The target is 5-carboxymethyl-2-hydroxymuconate isomerase from Acinetobacter. Its binding site lies mainly along two helical stretches and the adjoining loops, where aromatic and aliphatic side chains mix with polar and charged ones. The binder is a nanobody of 118 residues, numbered sequentially along the chain rather than by an antibody convention. All structures and binding effects described here are computed, not measured.

Target sequence: MPQMFIDYSDNIQNLDQKKLMLGLNHALFDTGLVSDAHDIKSRIQSVSDYLIGFGDNQQAFIFVRLQGLSGRSEEQKNLMTENLSQFLQSFQDYSAQGLEIQLCVEFAEMPREIYKKVFVKK

Starting binder: EVQLVESGGGLVQPGGSLRLSCAASGFDFEVSSMSWVRQAPGKGLEWIGRIWYGGLTNYNPSLKSLVTISRDNSKNTLYLQMNSLRAEDTATYYCARGGSPLGGAIYWGQGTTVTVSS

The two are predicted to dock like this:
């Protein structure tokens, strides 16, 4: 763990999904709070069925959830979400003319004792 | 392996300008945030600023009017432009991958020394 879940409204066009995920993974790893970069698992979805407020606006969103194990301080969690937010603000490899974009980042905590990971070689 | 090599330091007169460079290799420079940090003789580390993908910058408020951080992703090079230099800007200047005012930089260069003196 960590797990990174990324959703964006599909009125954002031509988004470079791989570069967004790579940049977010680097932003997280560069906090120094993740011991192995290979533990970061990211996935991204373009969402076609979305609604922002009452639909009477020209808005879009990019949402990032970082799911991490319990045991970090509030300062450490804030460093992680701030780094992700800063990269997300800096990322411009998409087309969204005329839209106001909400860039959202959250940390979701998972109890350490109920997380399982094993390696299987194929 | 990650390597960061600073250059461009030297002796400069008060009021002068200097541009430092940092050559980076061994990682995805383009998507990484990069920082400049300095250490004056006998003093602690002072964070100068940080540049993100796409050019977004954050600066130490006390230095914001004196410095500009830029990057050239095609050359894997980070820059620090310093203007109106004063004797108190004498320091060893380091580039770092990542880093914040709270610390946390993983990889550092060996530094380049700037001396501001008449």
């Amino acid at each position: 763990m960590p797990q990174m879940f990324i959703d964006y409204s599909d009125n954002i066009q031509n988004l470079d999904q791989k570069k967004l995920m790579l940049g977010l993974n680097h932003a997280l790893f560069d906090t120094g709070l993740v011991s192995d970069a290979h533990d970061i698992k990211s996935r991204i979805q373009s969402v076609s069925d979305y609604l922002i407020g009452f639909g009477d606006n020209q808005q879009a969103f990019i949402f990032v959830r970082l799911q991490g194990l319990s045991g970090r301080s509030e300062e450490q969690k804030n460093l992680m979400t701030e780094n992700l937010s800063q990269f997300l603000q800096s990322f411009q490899d998409y087309s969204a003319q005329g839209l106001e974009i909400q860039l959202c980042v959250e940390f979701a905590e998972m109890p350490r004792e109920i997380y399982k990971k094993v390696f299987v070689k194929k | 392996e990650v390597q960061l090599v600073e250059s461009g330091g030297g002796l400069v007169q008060p009021g002068g300008s200097l541009r430092l460079s940092c050559a980076a290799s061994g990682f995805d420079f383009e998507v990484s945030s990069m920082s400049w940090v300095r250490q004056a003789p006998g003093k602690g580390l002072e964070w100068i600023g940080r540049i993100w993908y796409g050019g977004l910058t954050n600066y130490n408020p006390s230095l914001k009017s004196l410095v500009t951080i830029s990057r050239d992703n095609s050359k894997n090079t980070l820059y620090l432009q310093m203007n109106s230099l004063r004797a108190e800007d004498t320091a060893t200047y380091y580039c770092a991958r990542g880093g914040s005012p709270l610390g946390g930089a993983i990889y550092w260069g060996q530094g380049t020394t700037v001396t501001v003196s008449s």

At the start, the binder's CDR1 rests Val31 against target Lys19, Leu22, Gly23 and His26, with Asp28 and Glu30 adding polar contacts. In CDR2, Trp52 and Tyr53 cover the region around target Phe87. In CDR3, Arg97 pairs with target Asp30, while Leu102 and Ile106 supply nonpolar contact. Each trial edits the best design so far, called the parent.

## Trial 1: S33D, L56T, G98R

With S33D, L56T and G98R, the binder's predicted hold on the target loosens greatly. In the parent, Ser33 and Gly98 lie at the edge of target Asp30, and Leu56 grazes target Gln86, Gln89 and Ser90. The variant cannot be placed reliably. Crowding near Asp30 is plausible, but no single edit can be blamed, and all are dropped.

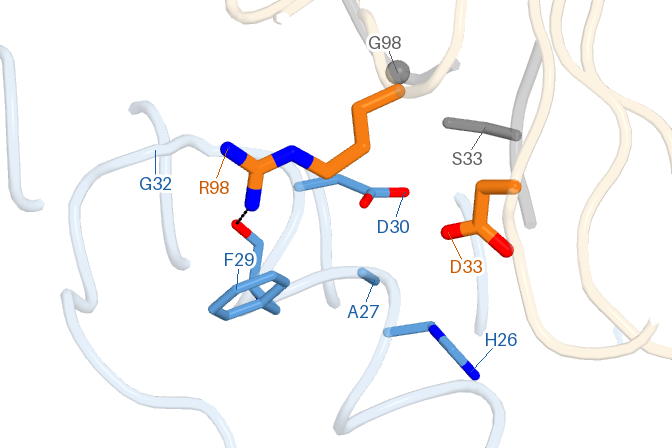
G98R and S33D, with old side chains in gray, new ones in orange, and target His26, Phe29, Asp30 and their neighbours in blue. In every panel, a dashed line is a polar contact in that particular model; the text goes by what most predictions agree on, which may be fewer bonds.

## Trial 2: E30R

E30R: a worse binder, by prediction. The parent's Glu30 forms a salt bridge with target Lys19, whereas the arginine variant has no dependable binding geometry. Reversing the charge probably turns an attraction into a repulsion. Glutamate stays.

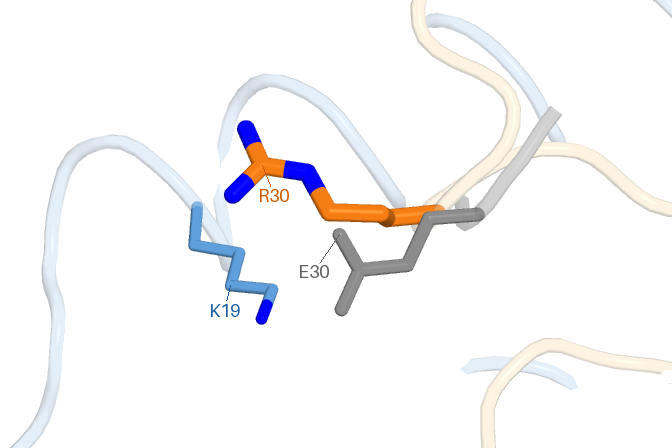
E30R beside target Lys19.

## Trial 3: W52Y

The W52Y variant is assessed here, and its modelled binding is far weaker than the parent's. Binder Trp52 lies against target Asn83, Gln86 and Phe87; with tyrosine, the complex becomes uncertain. The broad indole presumably covers this helical surface in a way the smaller phenol cannot. Tryptophan is retained.

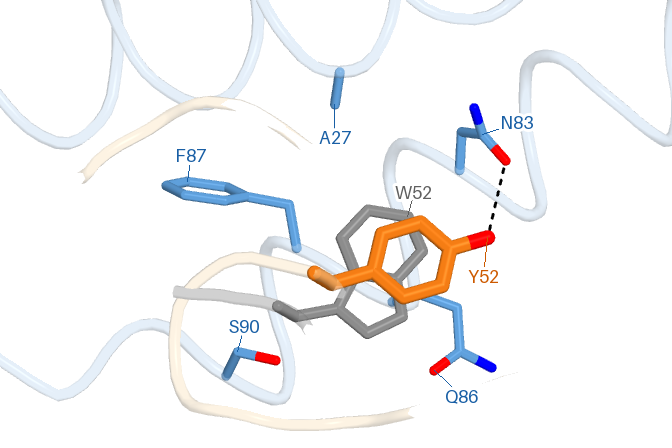
W52Y with target Ala27, Asn83, Gln86, Phe87 and Ser90.

## Trial 4: S32A, A105G, I106T

Judged against the parent, S32A, A105G and I106T confer essentially no change in predicted binding. Binder Thr106 keeps isoleucine's contact with target Phe29, gives up Gly32 and hydrogen-bonds to Asp30. Binder Ala32 and Gly105 make only marginal contact, and Asp28 loses its hydrogen bond and packing with target His26. Gains and losses may cancel, and the parent stands.

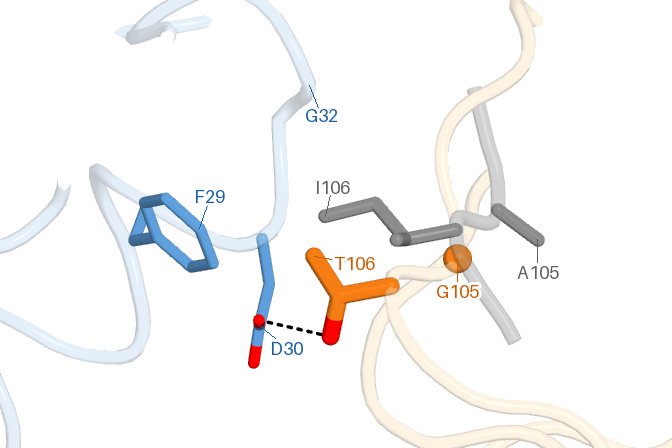
I106T and A105G near target Phe29, Asp30 and Gly32.

## Trial 5: R97N

Once R97N is in the sequence, affinity is expected to be lower. Binder Arg97 lies against target Asp30 and forms a salt bridge with it. The variant's placement is unresolved, but a short, neutral asparagine probably lacks both the reach and the charge for that role. Arginine stays.

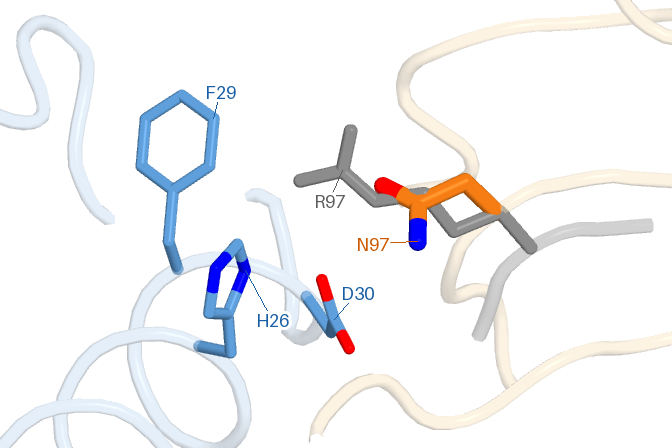
R97N with target His26, Phe29 and Asp30.

## Trial 6: V31F, S100T, G104P

In comparison to the parent, the binder carrying V31F, S100T and G104P shows a gain in computed affinity. Phe31 meets the same target residues as valine, Lys19, Leu22, Gly23 and His26, with a larger nonpolar side chain. Binder position 100 still only brushes target Leu79, and Pro104 gives up glycine's faint contacts.

Elsewhere, binder Ser33 gains hydrogen bonds to target Asp30, and Arg97 bonds to target His26. The binder loses the Asp28 hydrogen bond, the Glu30 salt bridge and the contact of Trp52 with target Phe87. Fuller packing by the ring may outweigh these losses, though the edits are not separated here. All three are carried forward.

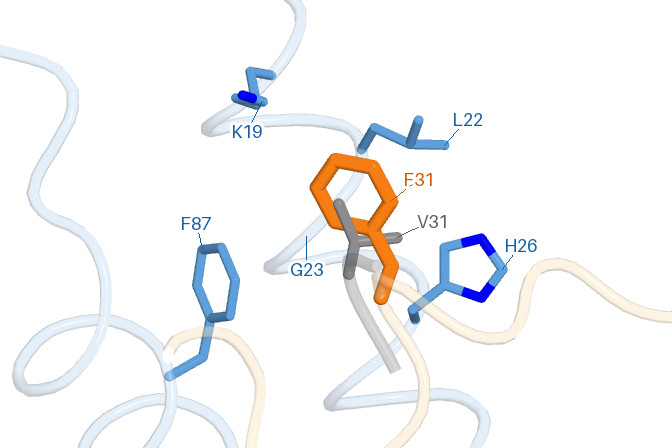
V31F among target Lys19, Leu22, Gly23, His26 and Phe87.

## Trial 7: S32N

With S32N, the modelled grip on the target loosens sharply. Ser32 of CDR1 sits just within reach of target His26 and Asp30, and the variant yields no trustworthy complex. There may be too little room for an amide. The edit is discarded.

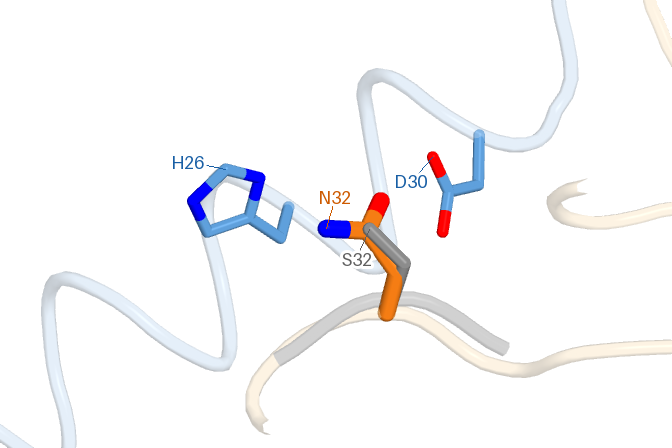
S32N near target His26 and Asp30.

## Trial 8: R50Y

R50Y: a much worse binder, as computed. In this parent, Arg50 of CDR2 only skims target Asp30 and Asn83, yet the tyrosine variant cannot be positioned with confidence. Losing such light contacts hardly explains the drop; the rigid ring may instead be difficult to accommodate. The parent is unchanged.

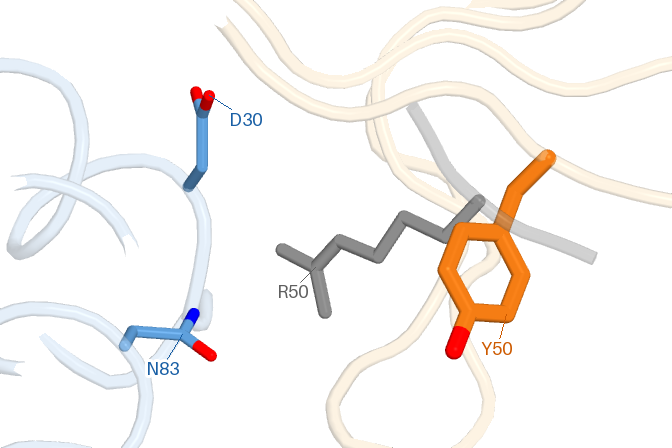
R50Y with target Asp30 and Asn83.

## Trial 9: S32A

The S32A variant comes next, and its predicted binding is stronger than the parent's. Serine lightly contacts target His26 and Asp30, alanine only Asp30, and binder Asp28 ceases to rest against target His26. These contacts do not explain the gain, although a small side chain with no hydroxyl to desolvate may suit the position. The same edit belonged to the neutral combination of trial 4, on a different parent. Here it acts alone and is kept.

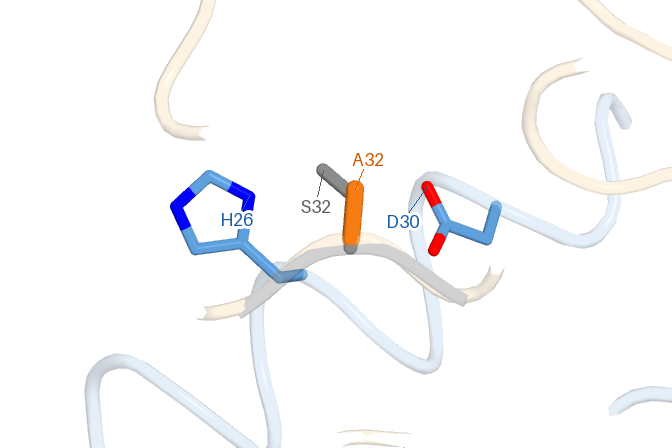
S32A near target His26 and Asp30.

## Trial 10: G98N

Judged against the parent, G98N confers greatly diminished binding in the model. Gly98 of CDR3 lies at the fringe of target Asp30, and the variant has no well-defined placement. As with the arginine included in trial 1, a side chain here may crowd the interface or disturb a backbone shape that favors glycine. Glycine remains.

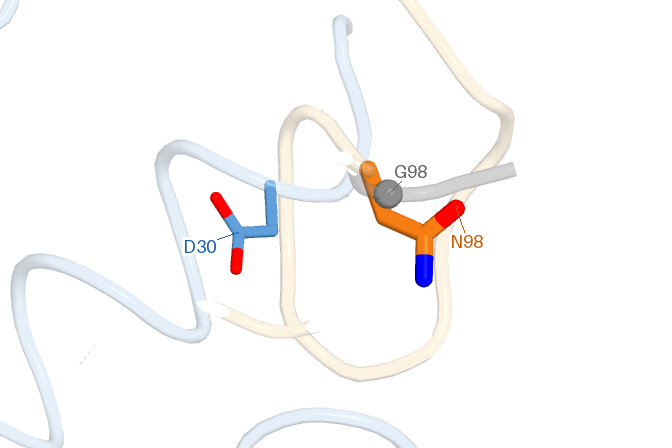
G98N near target Asp30, with the variant laid onto the parent's pose.

## Trial 11: F31L

Once F31L is in the sequence, computed affinity is lower. Binder Leu31 keeps target Leu22 and His26 and reaches Phe87, but loses the ring's contacts with Lys19 and Gly23. Hydrophobicity alone seems insufficient: a flat ring may fit better over the helix where glycine leaves it open. Phenylalanine stays.

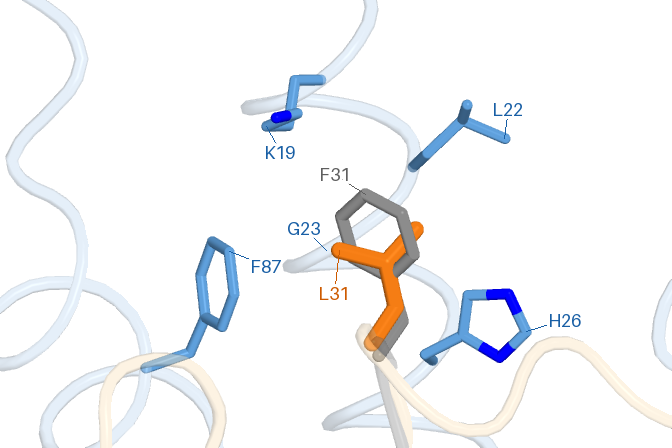
F31L among target Lys19, Leu22, Gly23, His26 and Phe87.

## Trial 12: R50T

Compared with the parent, the binder carrying R50T shows a predicted gain in affinity. Arg50 in this parent hydrogen-bonds to target Asn83, while threonine makes no lasting target contact. Binder Leu56 now settles against target Gln89, and Leu102 against target Leu79 and Glu82. Binder Tyr53 loses a hydrogen bond to target Lys19, and Thr100 its packing with target Leu79.

The benefit appears indirect. A compact residue may let the surrounding loops seat better, which also fits the result with bulky tyrosine. Thr50 enters the parent.

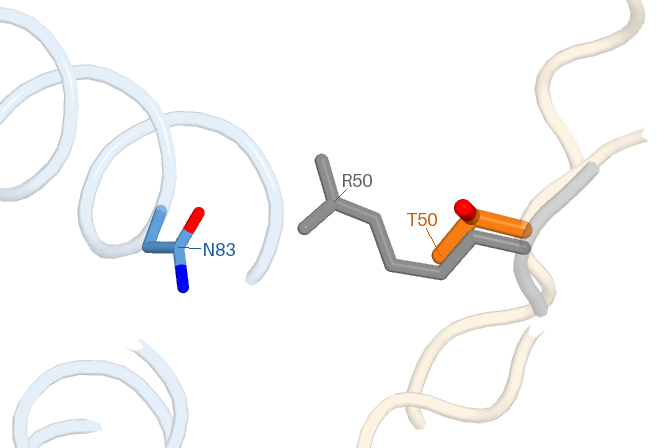
R50T beside target Asn83.

## Trial 13: F31Y, L102M, Y107M

With F31Y, L102M and Y107M, the computed hold on the target loosens markedly. Binder Tyr31 keeps the contacts with target Leu22, Gly23 and His26, Met102 adds target Asn78 to leucine's partners, and Met107 loses a glancing contact with target Phe29. So little change leaves the large loss unexplained. Burying the new tyrosine hydroxyl is one possible cost. None of the edits is kept.

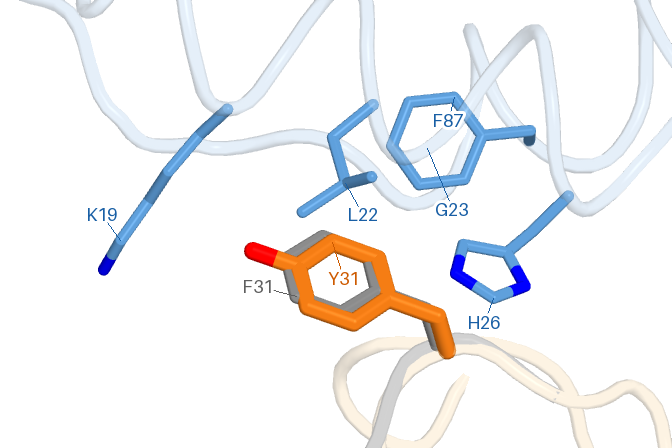
F31Y among target Lys19, Leu22, Gly23, His26 and Phe87.

## Trial 14: L102A, G103V, P104T

L102A, G103V and P104T: a far poorer binder, by prediction. In CDR3, Ala102 only grazes target Glu75 and Leu79, where leucine lay against Leu79 and Glu82. Binder Val103 gains packing with target Thr31 and Leu79, position 104 stays clear of the target, and Ile106 loses target Asp30. The lost leucine surface or an altered loop shape could be responsible. The parent stands.

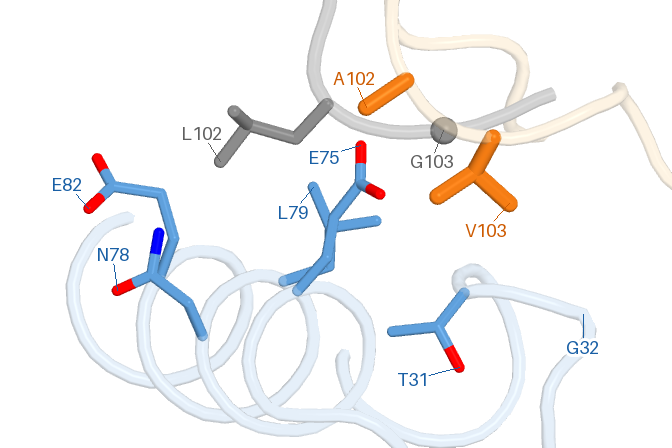
L102A and G103V with target Thr31, Glu75, Leu79, Glu82 and their neighbours.

## Trial 15: G103M

The variant assessed here is G103M, and its expected binding is much weaker than the parent's. Binder Gly103 scarcely reaches target Leu79, while methionine lies against target Leu33 and Leu79. The added contact does not account for the loss. Both this result and the valine in trial 14 fit a loop that needs glycine's small size or backbone freedom, and glycine is retained.

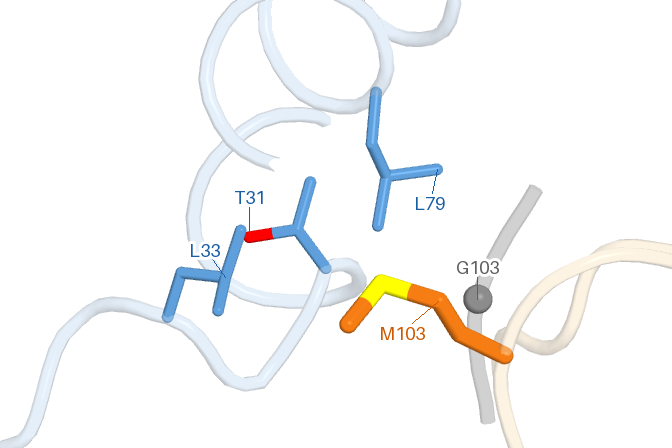
G103M with target Thr31, Leu33 and Leu79.

## Trial 16: F31N, L56Q, R97H

Judged against the parent, F31N, L56Q and R97H confer severely diminished predicted binding. The binder shifts on the target. Its Asn31 contacts target His26, including through a backbone hydrogen bond, but abandons Leu22 and Gly23. Binder His97 hydrogen-bonds to target Asp30 without arginine's salt bridge or other contacts, and Gln56 trades target Gln89 for Phe91.

Binder Ser33 and Trp52 gain packing, but Tyr53 loses target Phe87, Phe91 and its backbone bond to Ser90. Weakening several anchors together probably explains the result, and the edits are dropped.

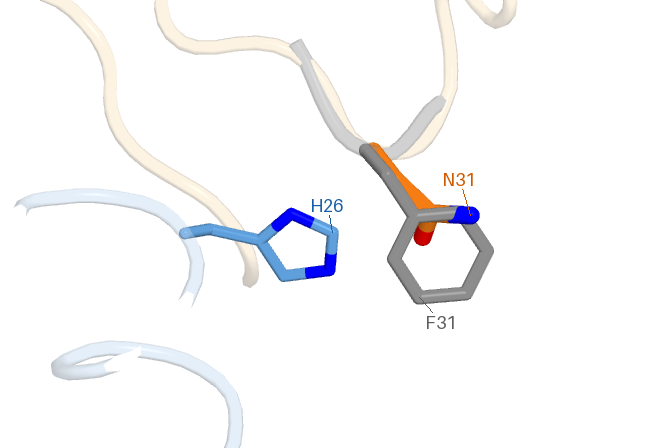
F31N beside target His26, with the parent laid onto the variant's pose.

## Trial 17: F31V, A32S, T100S

Once F31V, A32S and T100S restore the starting residues, modelled affinity is far lower. Contacts at the edited positions change little. Binder Asp28 and Glu30 recover their links to target His26 and Lys19, but Ser33 loses its hydrogen bonds to target Asp30, and Arg97 its contact with target Phe29. This partly reverses the exchange in trial 6, suggesting that the network around target Asp30 matters more than the recovered links. The parent is kept.

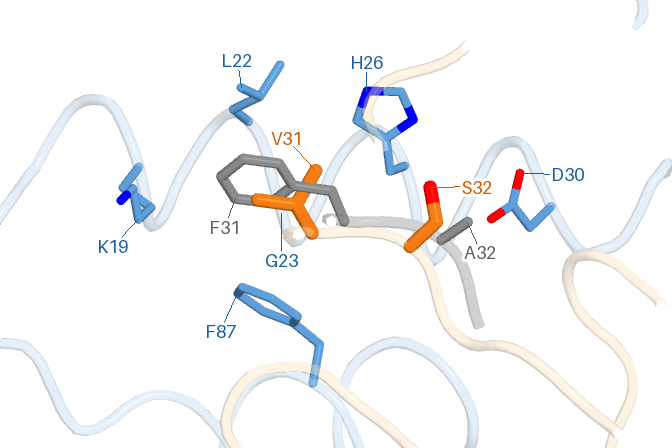
F31V and A32S with target Lys19, Leu22, Gly23, His26, Asp30 and Phe87.

## Trial 18: A32E

In comparison to the parent, the binder carrying A32E shows a large loss of predicted affinity. Where alanine only brushes target Asp30, glutamate brings a negative charge close to it while hydrogen-bonding to target His26. Binder Ser33 loses its bonds to target Asp30, and Arg97 its bond to target His26. Repulsion probably compounds the crowding suspected with neutral asparagine. Alanine stays.

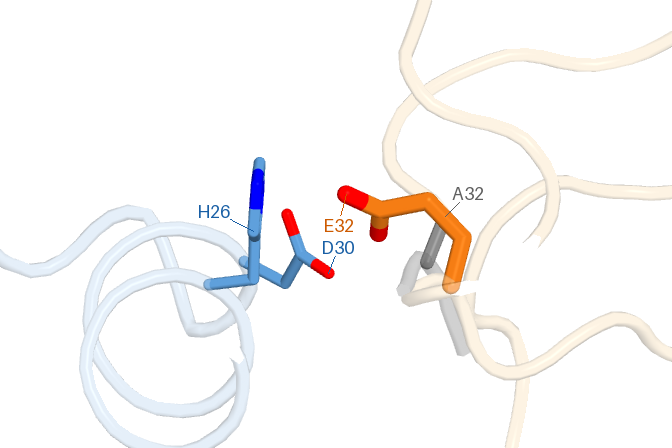
A32E near target His26 and Asp30.

## The final design and what the target favors

The best design is that of trial 12, carrying V31F, S32A, R50T, S100T and G104P. It is predicted to bind far better than the start, with a confidently modelled interface.

Final binder: EVQLVESGGGLVQPGGSLRLSCAASGFDFEFASMSWVRQAPGKGLEWIGTIWYGGLTNYNPSLKSLVTISRDNSKNTLYLQMNSLRAEDTATYYCARGGTPLGPAIYWGQGTTVTVSS

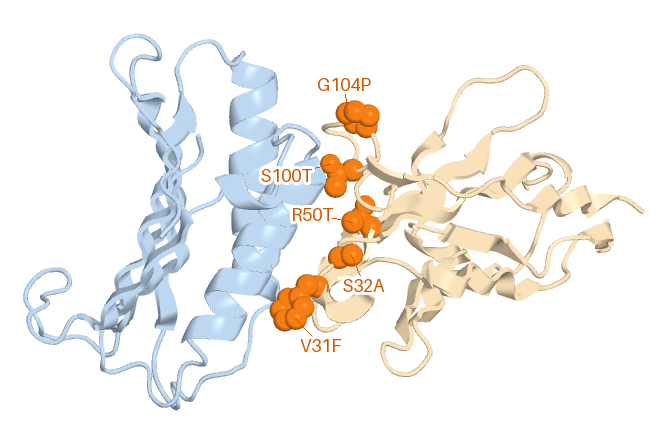
The whole final complex, with the target pale blue, the binder pale orange and the side chains that differ from the start as orange spheres.

The predictions favor a polar network around target Asp30, flanked by aromatic and aliphatic packing. Binder Arg97 supplies the long, positive side chain for the salt bridge, and Ser33 the hydrogen bonds. Phenylalanine is the preferred residue tried at binder position 31, over target Leu22, Gly23 and His26. Binder Trp52 provides a broad ring against target Asn83 and Gln86, while Tyr53 meets target Phe87 and Phe91 and hydrogen-bonds to Ser90 and Asp93. The binder's Leu56, Leu102 and Ile106 complete the packing, although neither they nor Tyr53 are tested alone.

Around these contacts, the predictions favor small binder residues: alanine at 32, threonine at 50 and glycine at 98 and 103. They disfavor bulk at those positions, a smaller ring at 52, a shorter neutral residue at 97 and negative charge beside target Asp30, even when that charge comes with a new hydrogen bond.